Side-chain replacements in a minibinder against a DUF2293 protein

The target was a DUF2293 domain-containing protein from Hyphomicrobiales, and the sequence used may represent just one domain of it. Its binding site was a largely nonpolar surface formed by helices and the adjoining loops.

Target sequence: MSKFTYDIAAEHIRRKHPGCPDFVVHYFATEIATRSWQRASLGKAVGITMQNYLRHYMTDYDGLLLSGLGRKEARARVQPLVHAMLAIWKREPTLHTDRLGDDAHGRAGISNDPE

The starting binder, a 63-residue minibinder, had this sequence: VRDELEEAEERAEAFYYGVRQMLREYGPYLSEEDISILLSFLENLERRRRRLRRLRRARRRRR

Folding the sequences together gives this model.
Amino acid sequence: MSKFTYDIAAEHIRRKHPGCPDFVVHYFATEIATRSWQRASLGKAVGITMQNYLRHYMTDYDGLLLSGLGRKEARARVQPLVHAMLAIWKREPTLHTDRLGDDAHGRAGISNDPE
Amino acid sequence: VRDELEEAEERAEAFYYGVRQMLREYGPYLSEEDISILLSFLENLERRRRRLRRLRRARRRRR
């Protein structure tokens, strides 16, 4: 039984990954909402879903496995690309160097999520 | 379920267009390094799509 709705997942993704295009947000929120999650926070569900999609569908990971690379090696080869895309998604979709330059050192409105 | 290769190709195509859209919408705002990263993803998706397409055709025509 799913613990997360589409709207909750989509809003979380937009907050944590504002550079993620709407199409991609829709894809991940739908996937999260259709799966059953056992003892995973929403943040963990998002992270697992994003990394799994990036690795299997947006890198050559499966092609490396087919060519004979071990799973550890194939993962290591593609992980820099996975991390790079996640870094792009964590940034705003518009070019706001002012976002990075104006208030890059954390606004006083640091969310009070001490997790 | 019955056609895993078709689903995989459609998914690769959908994400290929998604990354192209990122380049179109965000390109003027991305660094050269970010653009190079997105281009690498496009190359990987295109390679994956091409391989899946060949596998589908080979499996269908082998009979």

Its two helices lay across target residues including Y27, Y53, M58, M85 and I88. Each trial made one replacement in the binder and was compared with the baseline, the best design up to that point. All structures and binding effects described here were predicted by computation, and none should be taken as an experimental finding.

The first trial, G18D in helix 1, was predicted to destabilize the complex. The glycine had only grazed target F23, and with aspartate the binder could not be placed reliably. A charged group probably fitted poorly so close to an aromatic ring.

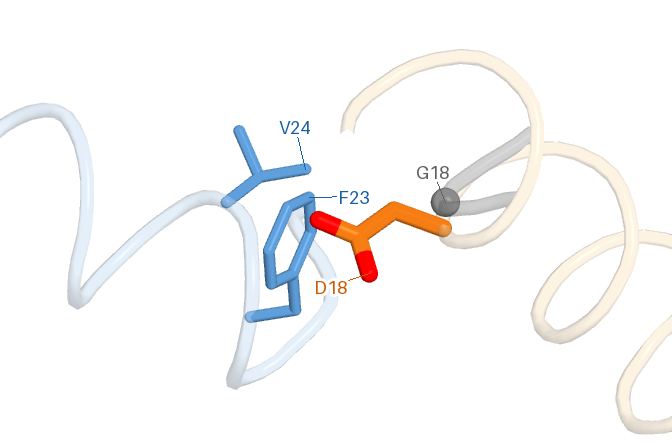
G18D laid onto the baseline pose near target F23 and V24, with the old side chain in gray, the new one in orange and target residues in blue. In every panel, a dashed line is a polar contact in that particular model; the discussion ignores those that don't recur across predictions.

A14G, also in helix 1, was predicted to stabilize the complex and became the baseline. Alanine had rested against target Y27, whereas glycine just brushed target F23. Glycine usually costs a helix some stability, but removing the methyl group may have let this one settle closer to the aromatic rings.

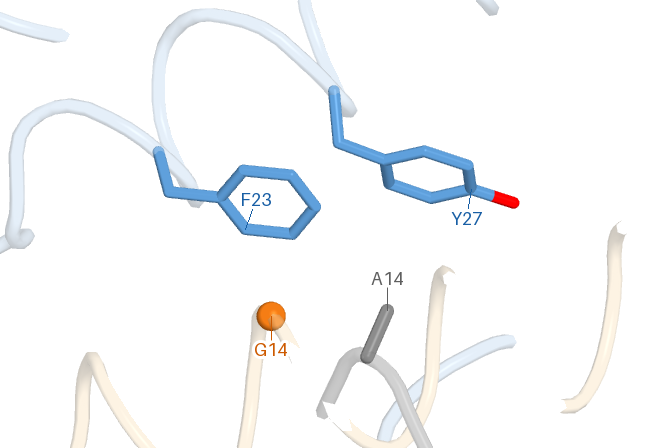
A14G with target F23 and Y27.

Strong destabilization was predicted for M22L, further along helix 1. Methionine had reached target P21, M85 and W89, and the leucine variant had no dependable pose. Leucine is also hydrophobic, so its shorter, branched shape was the likely difficulty.

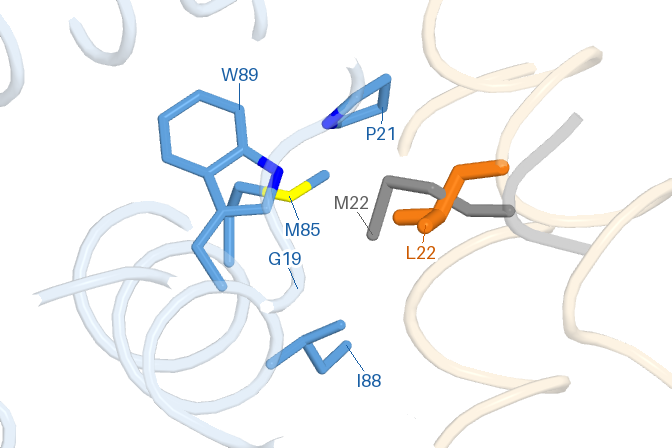
M22L with target G19, P21, M85, I88 and W89.

V19Y in helix 1 was predicted to destabilize the complex greatly. Valine had made light contact with target M58 and M85, and tyrosine left the binding arrangement uncertain. There may have been too little room for a large ring.

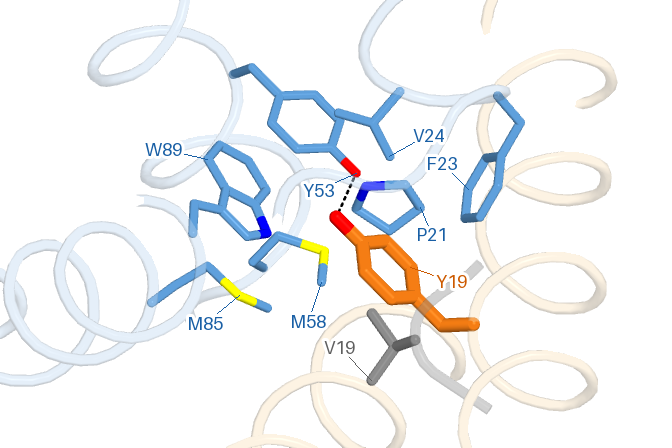
V19Y among target P21, F23, V24, Y53, M58, M85 and W89.

With Y29H, near the end of helix 1, predicted stability was essentially unchanged, and the baseline stayed. Tyrosine had leaned on target H96, while histidine skimmed target T94, L95 and H96. This contact seemed to contribute little.

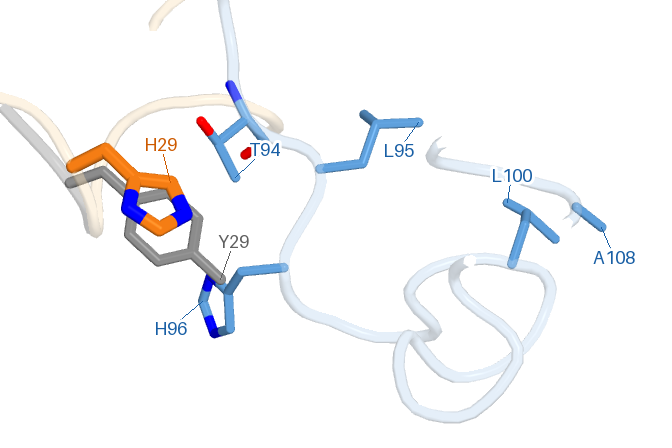
Y29H with target T94, L95, H96, L100 and A108.

M22S was predicted to destabilize the complex. No reliable pose emerged, and a small polar serine could hardly have filled methionine's place against target P21, M85 and W89. Why it did less harm than leucine was unclear.

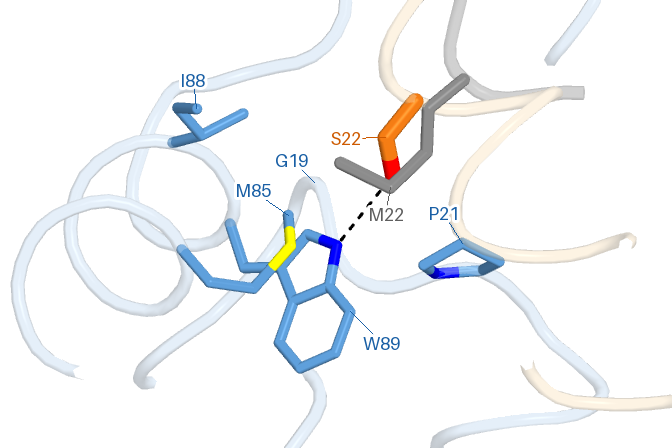
M22S with target G19, P21, M85, I88 and W89.

In helix 2, D34Q brought a large predicted destabilization. Aspartate had lain against target I88 and formed a salt bridge with target R91, and the glutamine variant could not be positioned with confidence. Glutamine can form hydrogen bonds but is neutral, which suggested that the negative charge mattered.

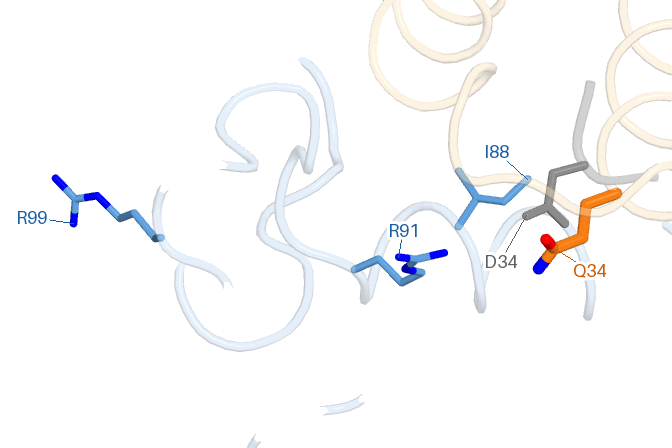
D34Q with target I88, R91 and R99.

F41G, in the middle of helix 2, was predicted to neither stabilize nor destabilize the complex appreciably and was not kept. Phenylalanine had nestled among target L54, M58, L81 and M85, while glycine only grazed target Y57, M58 and M85. Elsewhere, binder A12, F15 and I37 gained contacts with target Y57, W89 and M85, respectively, as binder F15 lost target F23 and binder L38 lost target M85. This rearrangement may have compensated for the missing ring.

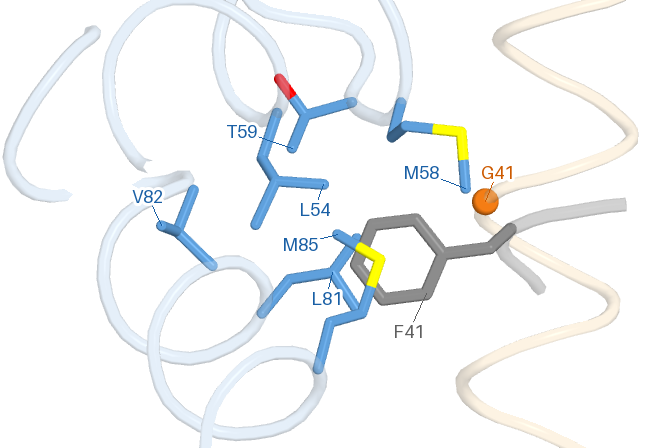
F41G with target L54, M58, T59, L81, V82 and M85.

F15A in helix 1 was predicted to destabilize the complex severely. The phenylalanine had been surrounded by target F23, V24, Y27, F28, Y53 and M58, and with alanine the pose became unreliable. A methyl group presumably left most of this aromatic pocket empty.

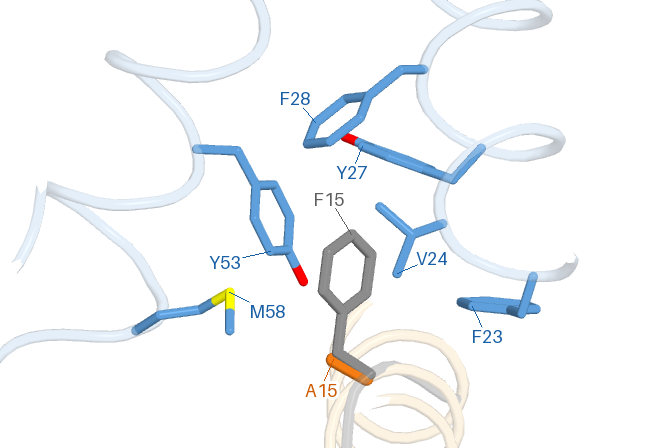
F15A laid onto the baseline pose among target F23, V24, Y27, F28, Y53 and M58.

For R11T in helix 1, the prediction was a large stabilization, and it joined A14G in the baseline. Arginine had lain against target Y27, and threonine kept that contact while adding target Y53. A compact, uncharged side chain may have fitted these tyrosines better than a long, flexible, charged one.

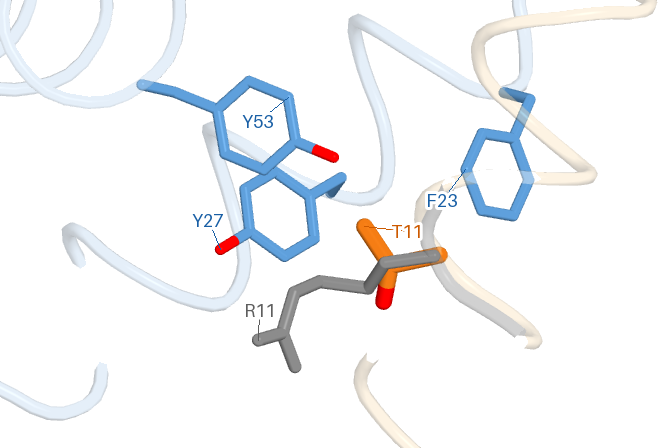
R11T with target F23, Y27 and Y53.

F41W was predicted to destabilize the complex strongly. Tryptophan retained target L54, M58 and M85 but exchanged target L81 for W89. Binder M22 gained target I88, while binder N44 lost target M58 and T59. The wider ring appeared to shift its neighbors away from a favorable arrangement.

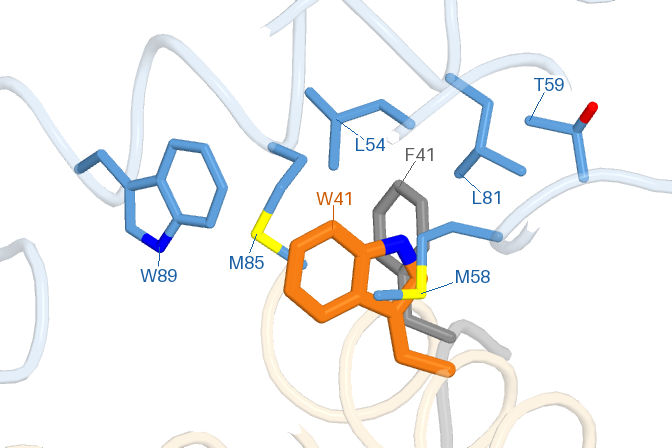
F41W with target L54, M58, T59, L81, M85 and W89.

A large predicted destabilization followed F15W. Where phenylalanine had sat in the target pocket lined by F23, Y27, F28 and Y53, tryptophan yielded no trustworthy pose. Taken with the alanine result, this suggested a pocket closely matched to a phenyl ring.

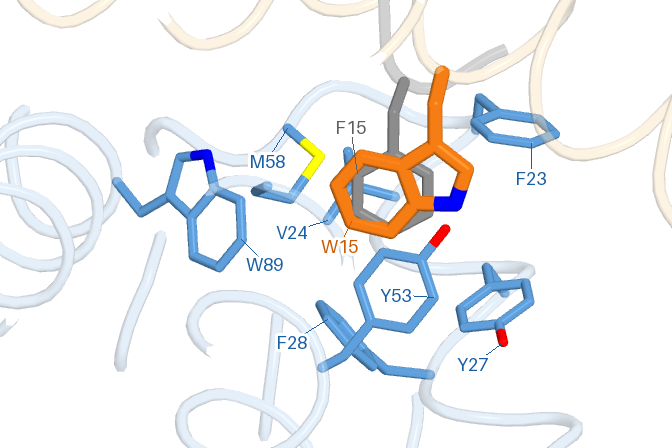
F15W among target F23, V24, Y27, F28, Y53, M58 and W89.

F41L was predicted to destabilize the complex substantially. Leucine kept target M58 and M85 but lost L54 and L81. Binder I37 also lost target L81, and binder Y26 lost its contact and backbone hydrogen bond with target G19. Size alone could not explain this position, because glycine had been tolerated. Possibly leucine and tryptophan neither reproduced the phenylalanine fit nor allowed the rearrangement seen with glycine.

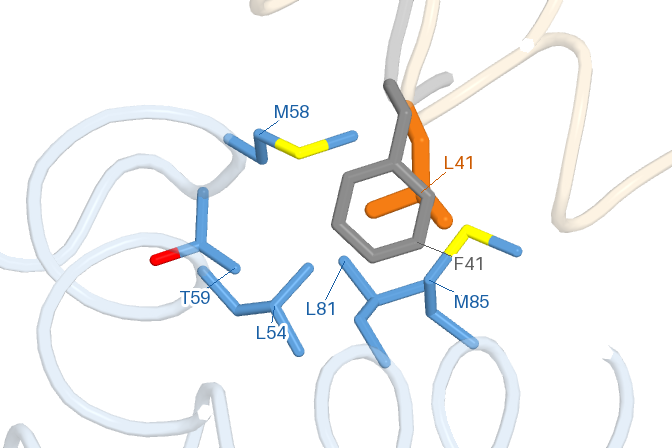
F41L with target L54, M58, T59, L81 and M85.

In the loop between the binder's helices, L30I was predicted to destabilize the complex. Leucine had brushed target I88 and R91, and isoleucine brushed only R91. Such faint contacts explained little, though branching nearer the backbone may have strained the loop.

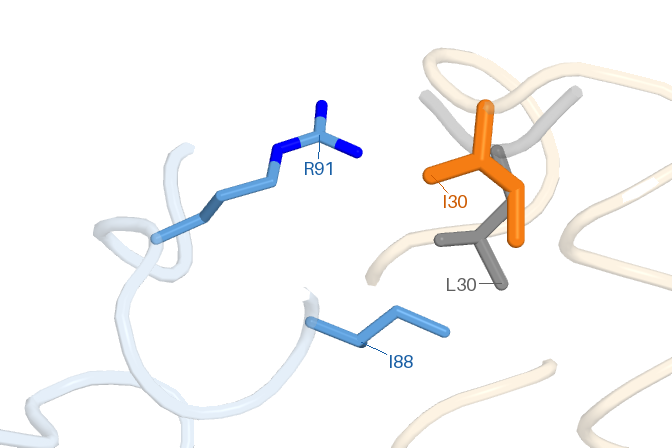
L30I with target I88 and R91.

L45D in helix 2 led to a large predicted destabilization. Leucine had covered target M58, and the aspartate variant had no well-defined placement. Burying a carboxylate against methionine would probably have cost hydration without supplying a partner for the charge.

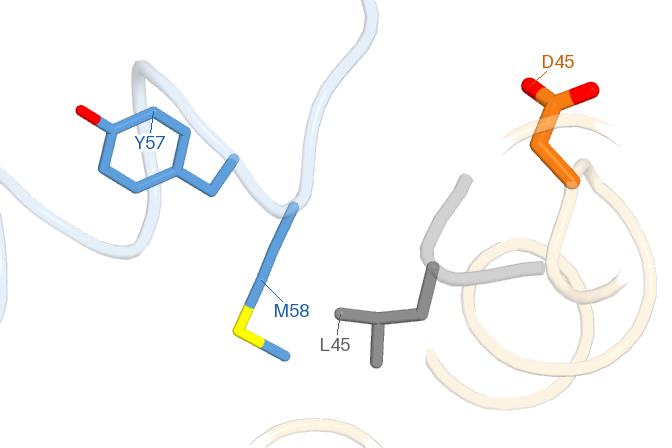
L45D laid onto the baseline pose near target Y57 and M58.

G14R was predicted to destabilize the complex greatly. Glycine had been just within reach of target F23, whereas arginine made no consistent target contact, and binder I37 lost target L81. Since glycine had also outperformed alanine, this spot seemed to favor as little side chain as possible.

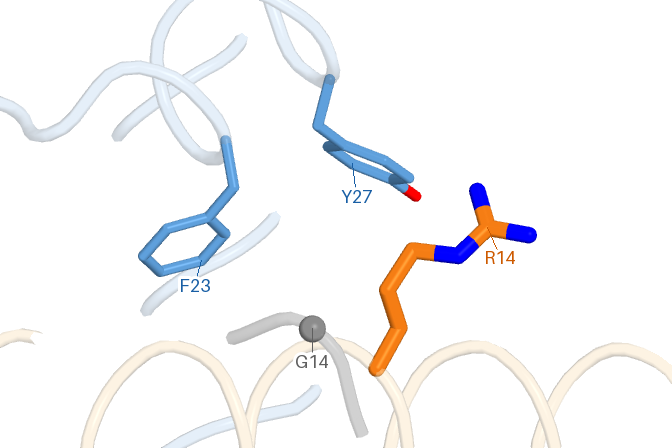
G14R with target F23 and Y27.

L45I was predicted to stabilize the complex and was carried into the baseline alongside A14G and R11T. Both side chains rested on target M58, so the contacts did not account for the gain. Isoleucine preserved the nonpolar character that aspartate had lacked, and its shape may have suited the methionine better than leucine's.

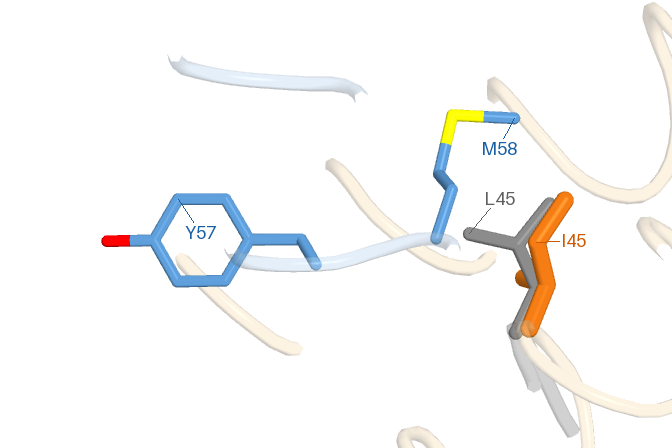
L45I with target Y57 and M58.

The prediction for M22Q was a strong destabilization. Methionine had lain against target P21 and W89, and glutamine kept P21 while forming a hydrogen bond to W89. Meanwhile, binder Y26 lost its hydrogen bond to the backbone of target G19. A new polar interaction apparently did not repay these changes. Together with leucine and serine, the result pointed to a need for a side chain that was long, flexible and nonpolar.

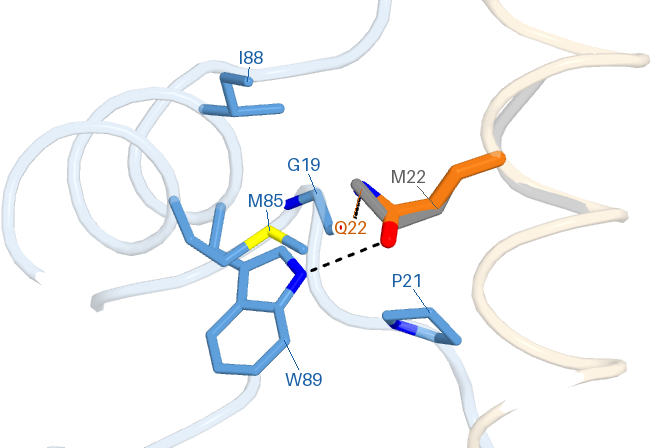
M22Q with target G19, P21, M85, I88 and W89.

I37T in helix 2 left the predicted stability of the complex about the same and was not adopted. Threonine met target A84 and I88 just as isoleucine had, and binder S40 gained a contact with target L81. The similar branching of the two side chains may have been enough to preserve the fit.

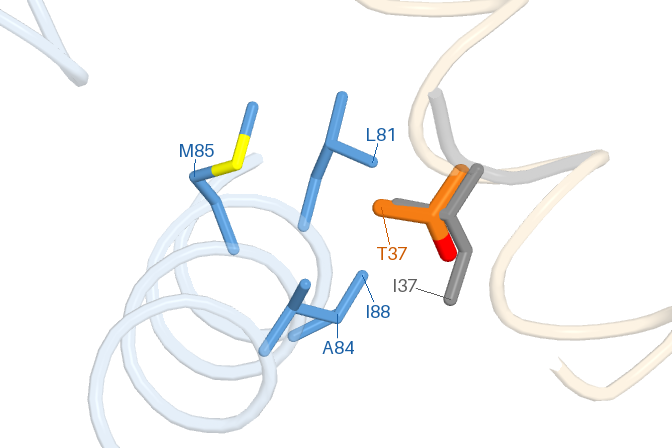
I37T with target L81, A84, M85 and I88.

The best design overall combined A14G, R11T and L45I. It had a confidently modelled interface and was predicted to form a far more stable complex than the starting binder.

Final sequence: VRDELEEAEETAEGFYYGVRQMLREYGPYLSEEDISILLSFLENIERRRRRLRRLRRARRRRR

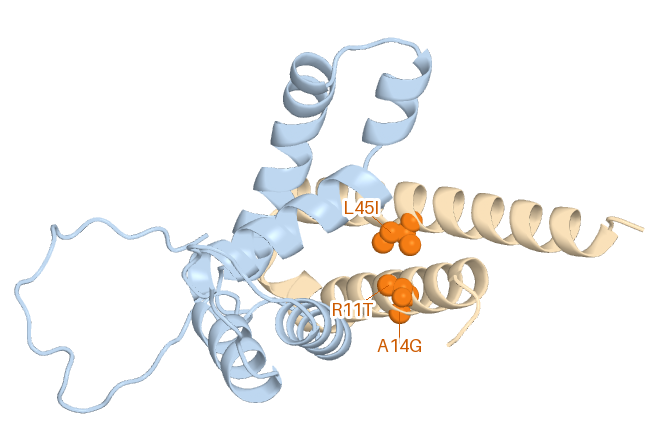
The whole final complex, with the target in pale blue, the binder in pale orange and the side chains that differ from the start as orange spheres.

For this target, the predictions favored a close nonpolar fit supported by a few polar interactions. On binder helix 1, they favored phenylalanine at 15 in the pocket around target F23, Y27, F28 and Y53, with compact threonine at 11 and glycine at 14 beside it. Methionine was preferred at 22, against target P21 and W89. On helix 2, they favored aspartate at 34 to pair with target R91 and a nonpolar residue at 45, with isoleucine the best tried, to cover target M58. Phenylalanine at 41 spanned target L54, M58, L81 and M85, although glycine did about as well in a rearranged interface. The final model also had hydrogen bonds from binder Y26 and N44 to the backbone of target G19 and M58, respectively, though neither binder residue was itself varied.

Binder positions 29 and 37 each tolerated the replacement tried. The predictions argued against charge at 14, 18 and 45, tyrosine at 19, isoleucine at 30, neutral glutamine at 34, and a much smaller or larger side chain at 15. They also warned against seemingly conservative swaps such as M22L, F41L and F41W, suggesting that shape mattered here as much as hydrophobicity.